Biochemist: The target is a helix-turn-helix protein from Hyphomicrobiales, with this sequence: MAISPSQCRAARALIEWSEERLAKAARVSDRTIIDFERGSKVPPSASLEAIEKALLAAGVEMISEDNAGPGVRLKQGGNEEQAGASMERGGRSSRAGERIR

The starting minibinder is: SRHHLSAQEEAEEDLERLIIDIIVKELARRALARANAPSEEAFEEYYYYNADEYSRYLWDRIDYYRERGLSVAETIRLVVAEALA

In silico complex, binder last:
């Protein structure tokens, strides 16, 4: 399952990484990231896997195209730099009641 | 984990990456010279599809020396010598 250029750009934005920082983490050349994200070249599959692994290790999951289309999100319990935490915590969910609930 | 690098660690990482890029480009040029295919387009295509394998090897060598306590300067010297000998 291969990461797309737009997923890669979005993932870097979520964790505030430059193209250089991602290239270092994935152990690929800067050119690999730059040309991949521009959509001008498709890197070898090993390079795509390395990019995905680096982003996952940094706390980003790729969301597959099953029902909601492709995307990215921070891992559950991953980096807590604020990003998803407050949105996930809201749920006192409706309960039976009212509440009382 | 590298989420918080000091300014010195960041500069060292930048230098390591620069040196890797230089080595990989030289190895690509040598490979194309042996194949008698020295055009800019041939270089760019070869580099794009082969650079990451070379880079992965060189990072493993850098990690090997740095984990054993060598300085960035000594590590770079050894890795350059090994790769371009």
């Amino acid at each position: 399952m291969a990461i797309s250029p737009s997923q890669c750009r979005a993932a870097r934005a979520l964790i505030e990484w430059s193209e250089e920082r991602l290239a270092k983490a994935a152990r690929v050349s800067d050119r690999t990231i730059i040309d991949f994200e521009r959509g001008s070249k498709v890197p070898p599959s090993a390079s795509l896997e390395a990019i995905e692994k680096a982003l996952l290790a940094a706390g980003v999951e790729m969301i597959s195209e099953d029902n909601a289309g492709p995307g990215v999100r921070l891992k559950q319990g991953g980096n807590e730099e604020q990003a998803g935490a407050s949105m996930e915590r809201g749920g006192r969910s409706s309960r039976a009641g009212e509440r009382i609930r | 984990s590298r989420h918080h690098l000091s300014a010195q660690e960041e500069a060292e990482e930048d230098l390591e990456r620069l040196i890797i890029d230089i080595i990989v480009k030289e190895l690509a040029r040598r490979a194309l010279a042996r194949a008698n295919a020295p055009s800019e387009e041939a270089f760019e295509e070869y580099y794009y599809y082969n650079a990451d394998e070379y880079s992965r090897y060189l990072w493993d060598r850098i990690d090997y020396y740095r984990e054993r306590g060598l300085s960035v300067a000594e590590t770079i010297r050894l890795v350059v010598a090994e790769a371009l000998a």

Structural biologist: Every structure and every effect on binding here is a computer prediction, not a measurement.

Biochemist: What does R2Q do, in the binder's N-terminal loop?

Structural biologist: Predicted binding is about the same, so the starting design remains the reference, the best design so far. R2 has no steady partner, and the glutamine only grazes target R21, so little is lost or gained.

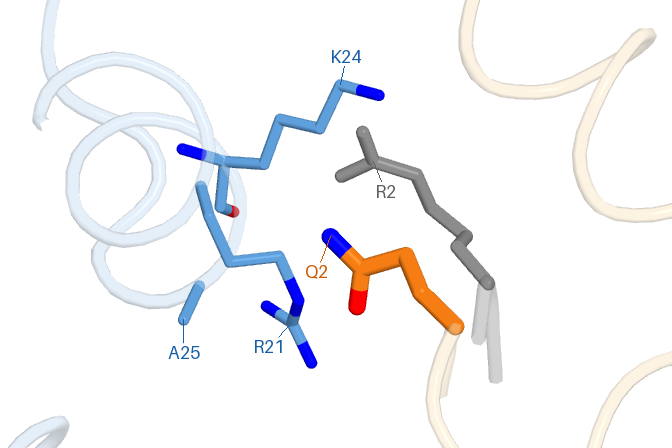
R2Q, with the old side chain in gray, the new one in orange, and target R21, K24 and A25 in blue. These views use one predicted model apiece and draw its polar contacts as dashes; the text counts only contacts that most of the models share.

Biochemist: How about D60R+D63Y, in the binder's second helix?

Structural biologist: The pair is predicted to impair binding and is dropped. Both aspartates form salt bridges with target R27, and the variant cannot be placed confidently. Removing two negative charges and adding a positive one beside an arginine is a likely cause, though the trial doesn't separate the edits.

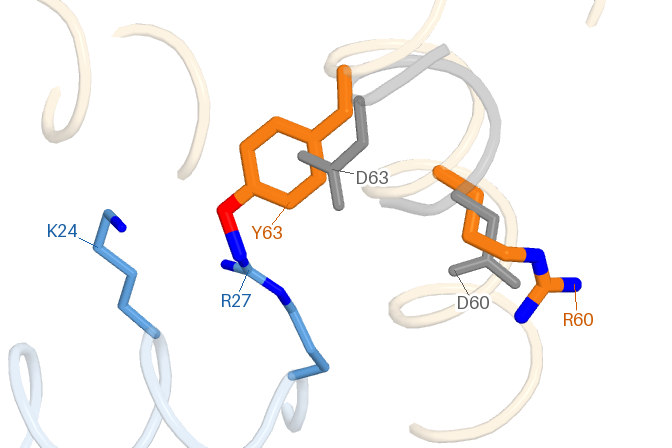
D60R+D63Y beside target K24 and R27.

Biochemist: And Y48M, in the same helix?

Structural biologist: It performs about equally in silico, and the reference stands. The tyrosine lies against target R31, T32, D35, K41, V42 and P43 and hydrogen bonds to the K41 backbone. Methionine keeps only R31 and K41, while the binder shifts and its Y49 leaves target P44. Apparently a flexible hydrophobic side chain can stand in for the ring.

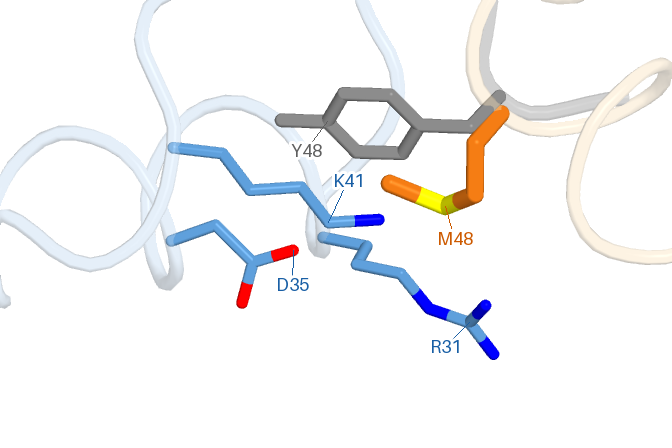
Y48M near target R31, D35 and K41, with the old binder overlaid on the new pose.

Biochemist: What happens with W59E, farther along that helix?

Structural biologist: The variant is expected to be a weaker binder, so W59 stays. The tryptophan rests against target K24 and R27, whereas glutamate yields no reliable pose. An acid might seem suited to those basic residues, but their long side chains probably benefit from a broad aromatic face.

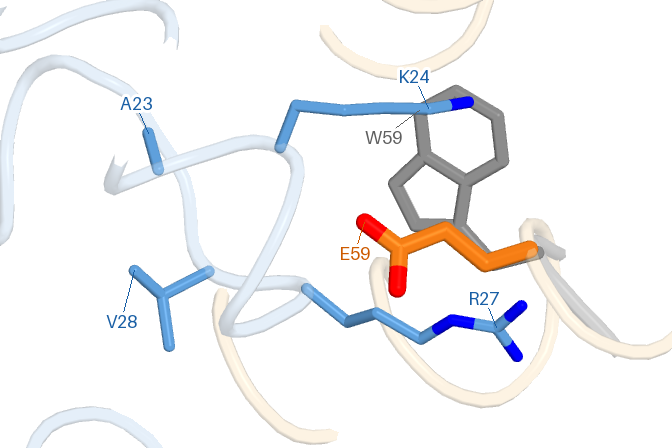
W59E overlaid on the earlier pose, with target A23, K24, R27 and V28.

Biochemist: In the binder's first helix, what does E13F do?

Structural biologist: It is predicted to improve binding and gives a new reference. Glutamate touches only target K24, while phenylalanine reaches E20, R21 and K24, plausibly covering their hydrocarbon stems. The pose also moves: binder Y48 hydrogen bonds to the target's V42 backbone, D52 adds a hydrogen bond to target S29, and D63 gains a salt bridge to target K24. Meanwhile Y48 loses target D35 and P43, and Y49 loses target P44.

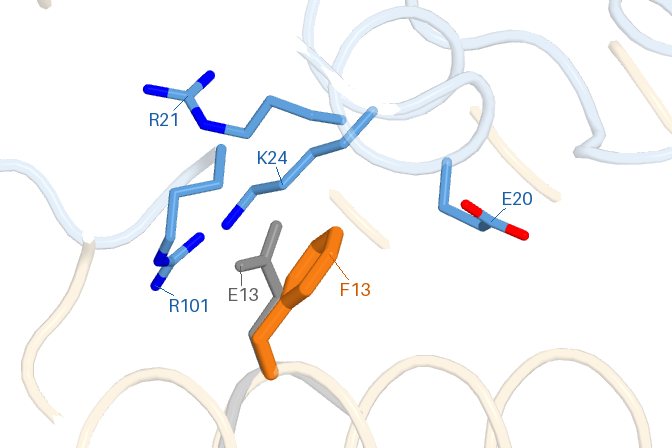
E13F with target E20, R21 and K24, the old binder superimposed on the new pose.

Biochemist: What about S55H, in the second helix?

Structural biologist: It underperforms badly in silico and is discarded. The small serine sits against target V28, and with histidine the complex becomes uncertain. The ring may be too bulky to preserve that fit.

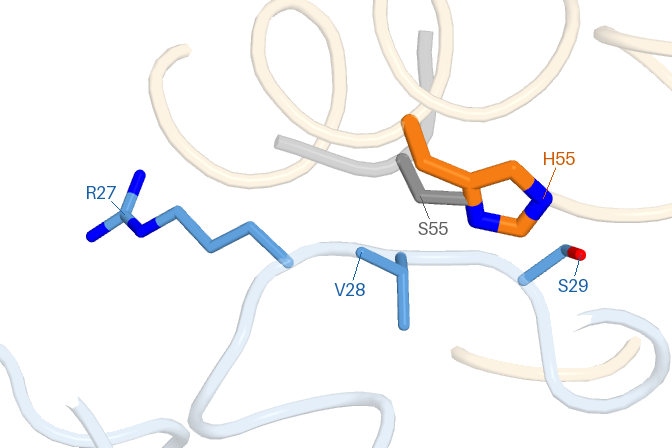
S55H beside target R27, V28 and S29.

Biochemist: How does D63N fare?

Structural biologist: Expect a much weaker binder, so the aspartate stays. In the reference it forms salt bridges with target K24 and R27, and with asparagine no dependable pose emerges. The two side chains are nearly the same size, which points to the negative charge as the important feature.

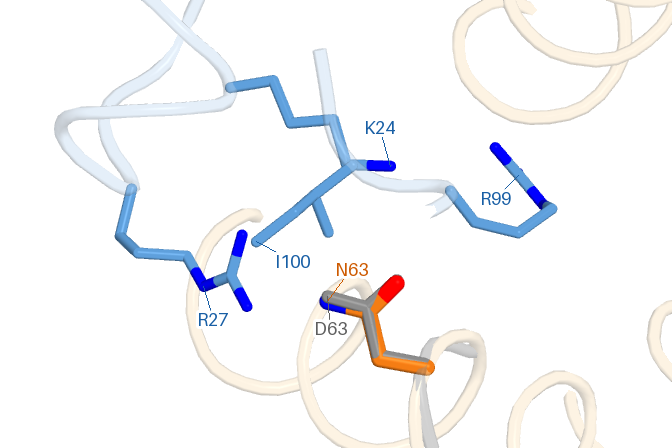
D63N overlaid on the earlier pose, near target K24 and R27.

Biochemist: And R17G, in the first helix?

Structural biologist: That is predicted to impair binding severely and isn't kept. R17 leans on target E20 and forms a salt bridge with target D30, while the glycine variant has no trustworthy placement. Glycine removes the side chain and can also destabilize a helix, so either could contribute.

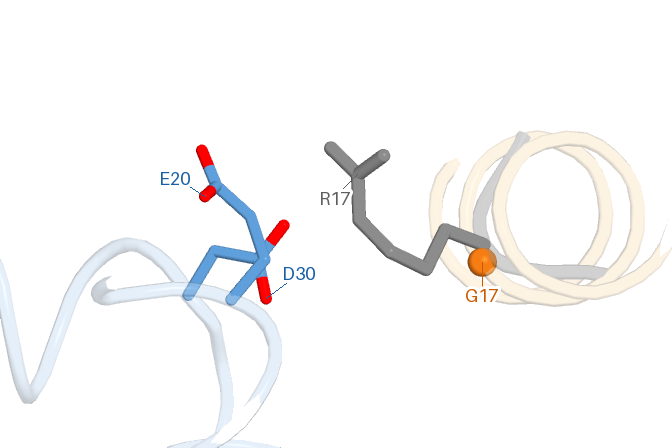
R17G overlaid on the earlier pose, with target E20 and D30.

Biochemist: Back in the N-terminal loop, what does H3R do?

Structural biologist: It outperforms the reference in silico and is carried forward with E13F. The binder shifts, but neither histidine nor arginine holds a steady contact with the target, so the contacts don't explain the gain.

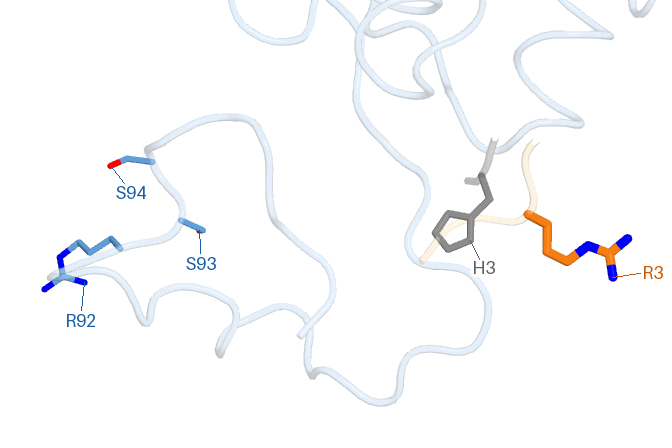
H3R with target R92, S93 and S94.

Biochemist: What comes of Y48Q?

Structural biologist: The variant is expected to bind far more weakly, so Y48 stays. In the current reference the tyrosine touches target D35 and K41, and glutamine leaves the pose unresolved. Since methionine is tolerated, albeit in the starting design, hydrophobic character may matter more here than the ring itself.

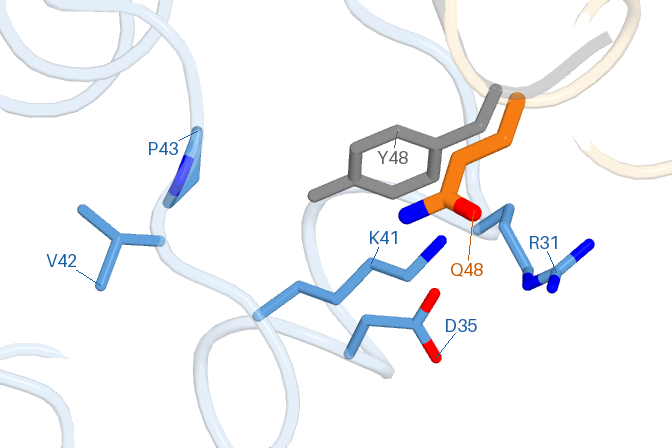
Y48Q overlaid on the earlier pose, among target R31, D35, K41, V42 and P43.

Biochemist: How about R3D+A7P, in the loop and the first helix?

Structural biologist: Together they are predicted to improve binding greatly, and this becomes the reference. Where arginine has no steady partner, D3 hydrogen bonds to the backbone and side chain of target S18 and nestles against S18 and R21. A short carboxylate is well suited to accepting such bonds. In the shifted pose, binder H4 also hydrogen bonds to the target's I15 backbone and touches its E16. Neither alanine nor proline at position 7 makes a lasting contact, but proline could shape the neighboring loop, so the credit belongs to the pair.

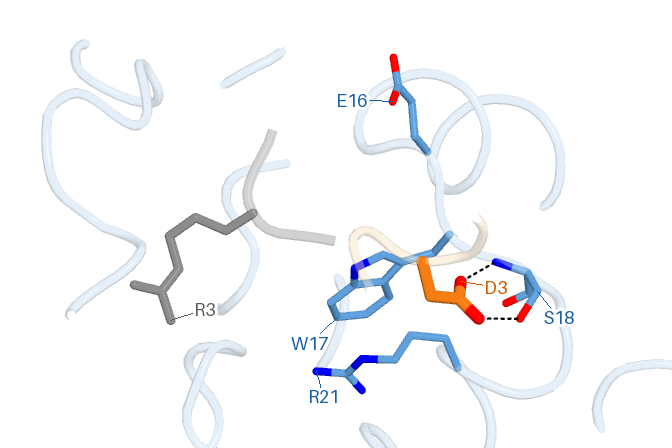
R3D with target E16, W17, S18 and R21, the old binder superimposed on the new pose.

Biochemist: What does R17L+R56K do, across the first and second helices?

Structural biologist: Predicted binding is essentially unchanged, and neither edit is kept. Leucine retains the contact with target E20 but gives up the salt bridge to D30. Lysine lies against target R27 just as arginine does, and binder S55 picks up target S29. Set beside the glycine result, this suggests that a substantial, helix-friendly side chain at position 17 matters more than its charge, although R56K could be compensating.

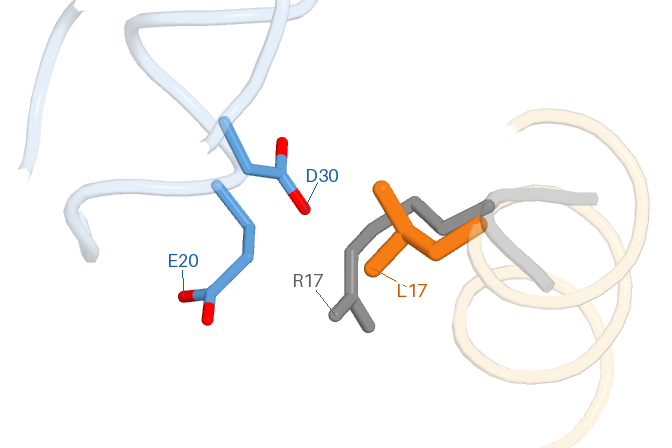
R17L beside target E20 and D30.

Biochemist: And D3R+S55H?

Structural biologist: It underperforms by a wide margin in silico, so the reference holds. R3 loses the aspartate's contacts with target S18 and R21, instead touching target I15 and hydrogen bonding to the target's A58 backbone. H55 meets target S29 as well as V28. As the pose moves, binder H4 loses its hydrogen bond to target I15, Y47 leaves target R31, and D63 loses its salt bridge to target K24. This trial alone cannot apportion the blame.

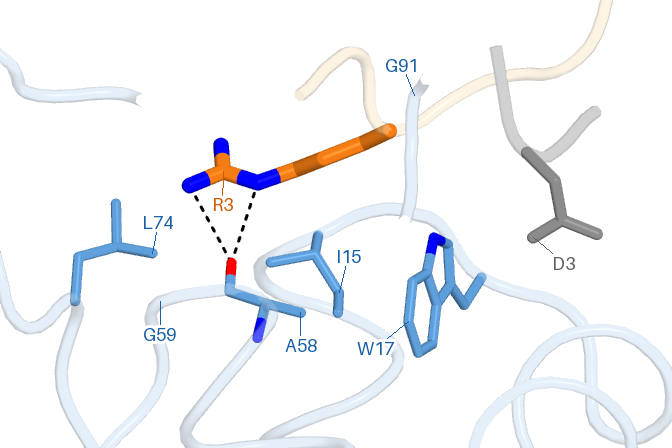
D3R near target I15, W17 and A58, with the old binder overlaid on the new pose.

Biochemist: What does S55H do by itself on this reference?

Structural biologist: It is again predicted to impair binding sharply, so serine stays. Histidine touches target V28 and S29 where serine touches only V28, and binder R56 gains a backbone-to-backbone hydrogen bond with target R27. But the binder is displaced, perhaps to make room for the ring, so added contacts need not mean a better fit. S55H is enough for a large predicted loss, which leaves the effect of D3R unsettled.

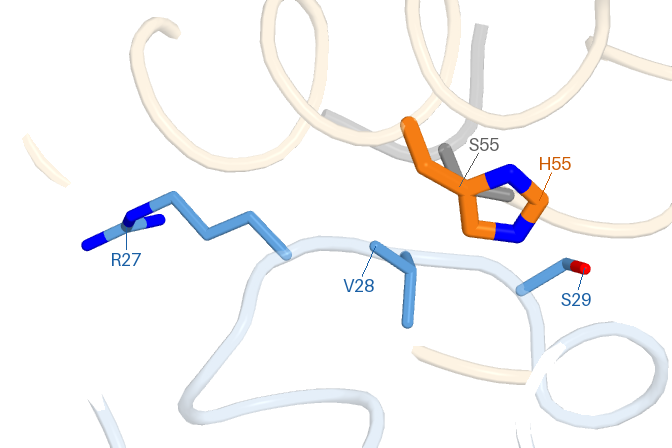
S55H with target R27, V28 and S29.

Biochemist: How does E44D+D52T fare, in the second helix?

Structural biologist: The variant is expected to be a far weaker binder and is set aside. E44 forms a salt bridge with target R31. D52 sits against target V28 and T32, hydrogen bonding to the S29 backbone and the side chains of S29, T32 and S47. With both edits, the binder has no convincing placement. The shorter acid may struggle to reach R31, and threonine probably cannot reproduce the carboxylate's network, but their effects aren't separated.

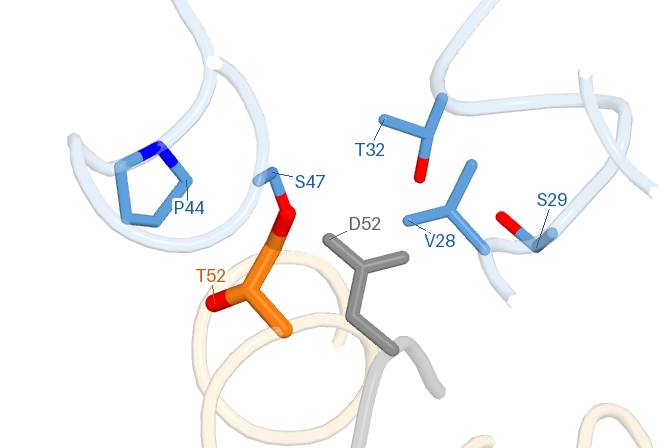
D52T among target V28, S29, T32, P44 and S47.

Biochemist: And D52Y?

Structural biologist: It underperforms heavily in silico and isn't adopted. No reliable pose is found for the tyrosine variant. A large ring is probably a poor substitute for a compact, charged acceptor of hydrogen bonds from target S29, T32 and S47.

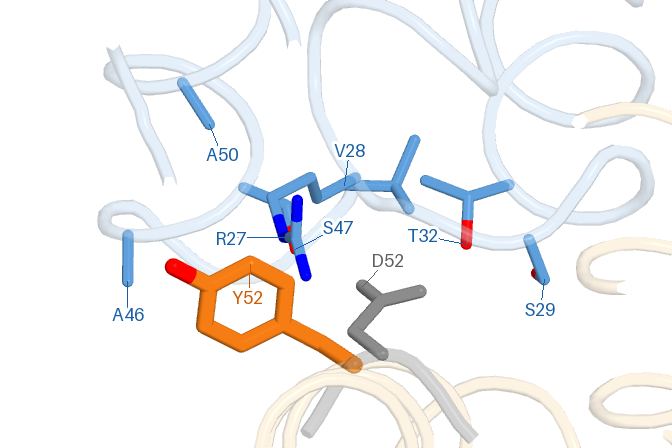
D52Y among target V28, S29, T32 and S47.

Biochemist: Which design comes out best overall?

Structural biologist: The one carrying H3D+A7P+E13F relative to the start. It is predicted to bind far better than the starting design, with a confidently modelled interface. Its sequence is: SRDHLSPQEEAEFDLERLIIDIIVKELARRALARANAPSEEAFEEYYYYNADEYSRYLWDRIDYYRERGLSVAETIRLVVAEALA

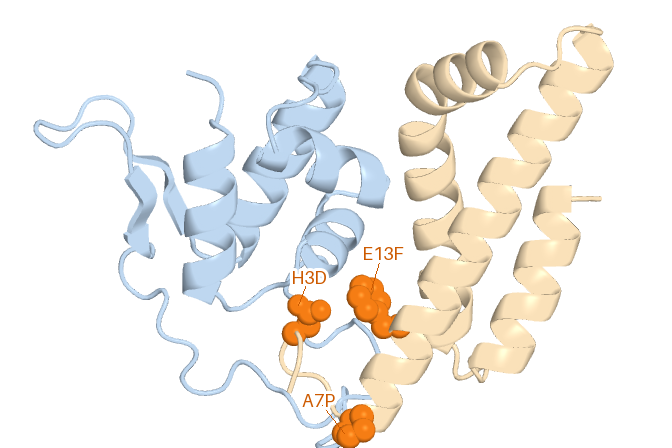
The whole final complex, with the target in pale blue, the binder in pale orange, and side chains that differ from the start as orange spheres.

Biochemist: So what does this target want from a binder?

Structural biologist: The predictions favor a second helix with well-placed acids: D52 for the hydrogen bonds to target S29, T32 and S47, and D63 for target K24 and R27. Binder D60 and E44 add salt bridges to target R27 and R31, respectively, though neither is tested alone.

They also favor aromatic faces against the target's long charged side chains, with binder F13 on E20, R21 and K24, and binder W59 on K24 and R27. Binder position 48 accepts tyrosine or methionine, and position 17 appears to accept arginine or leucine. In the loop, D3 bonded to target S18 is favored in combination with P7, with binder H4 engaging target I15 and E16.

The things to avoid in the binder, by these predictions, are histidine in place of the small S55, glycine at 17, glutamine at 48, glutamate at 59, and giving up the aspartate at 52 or 63.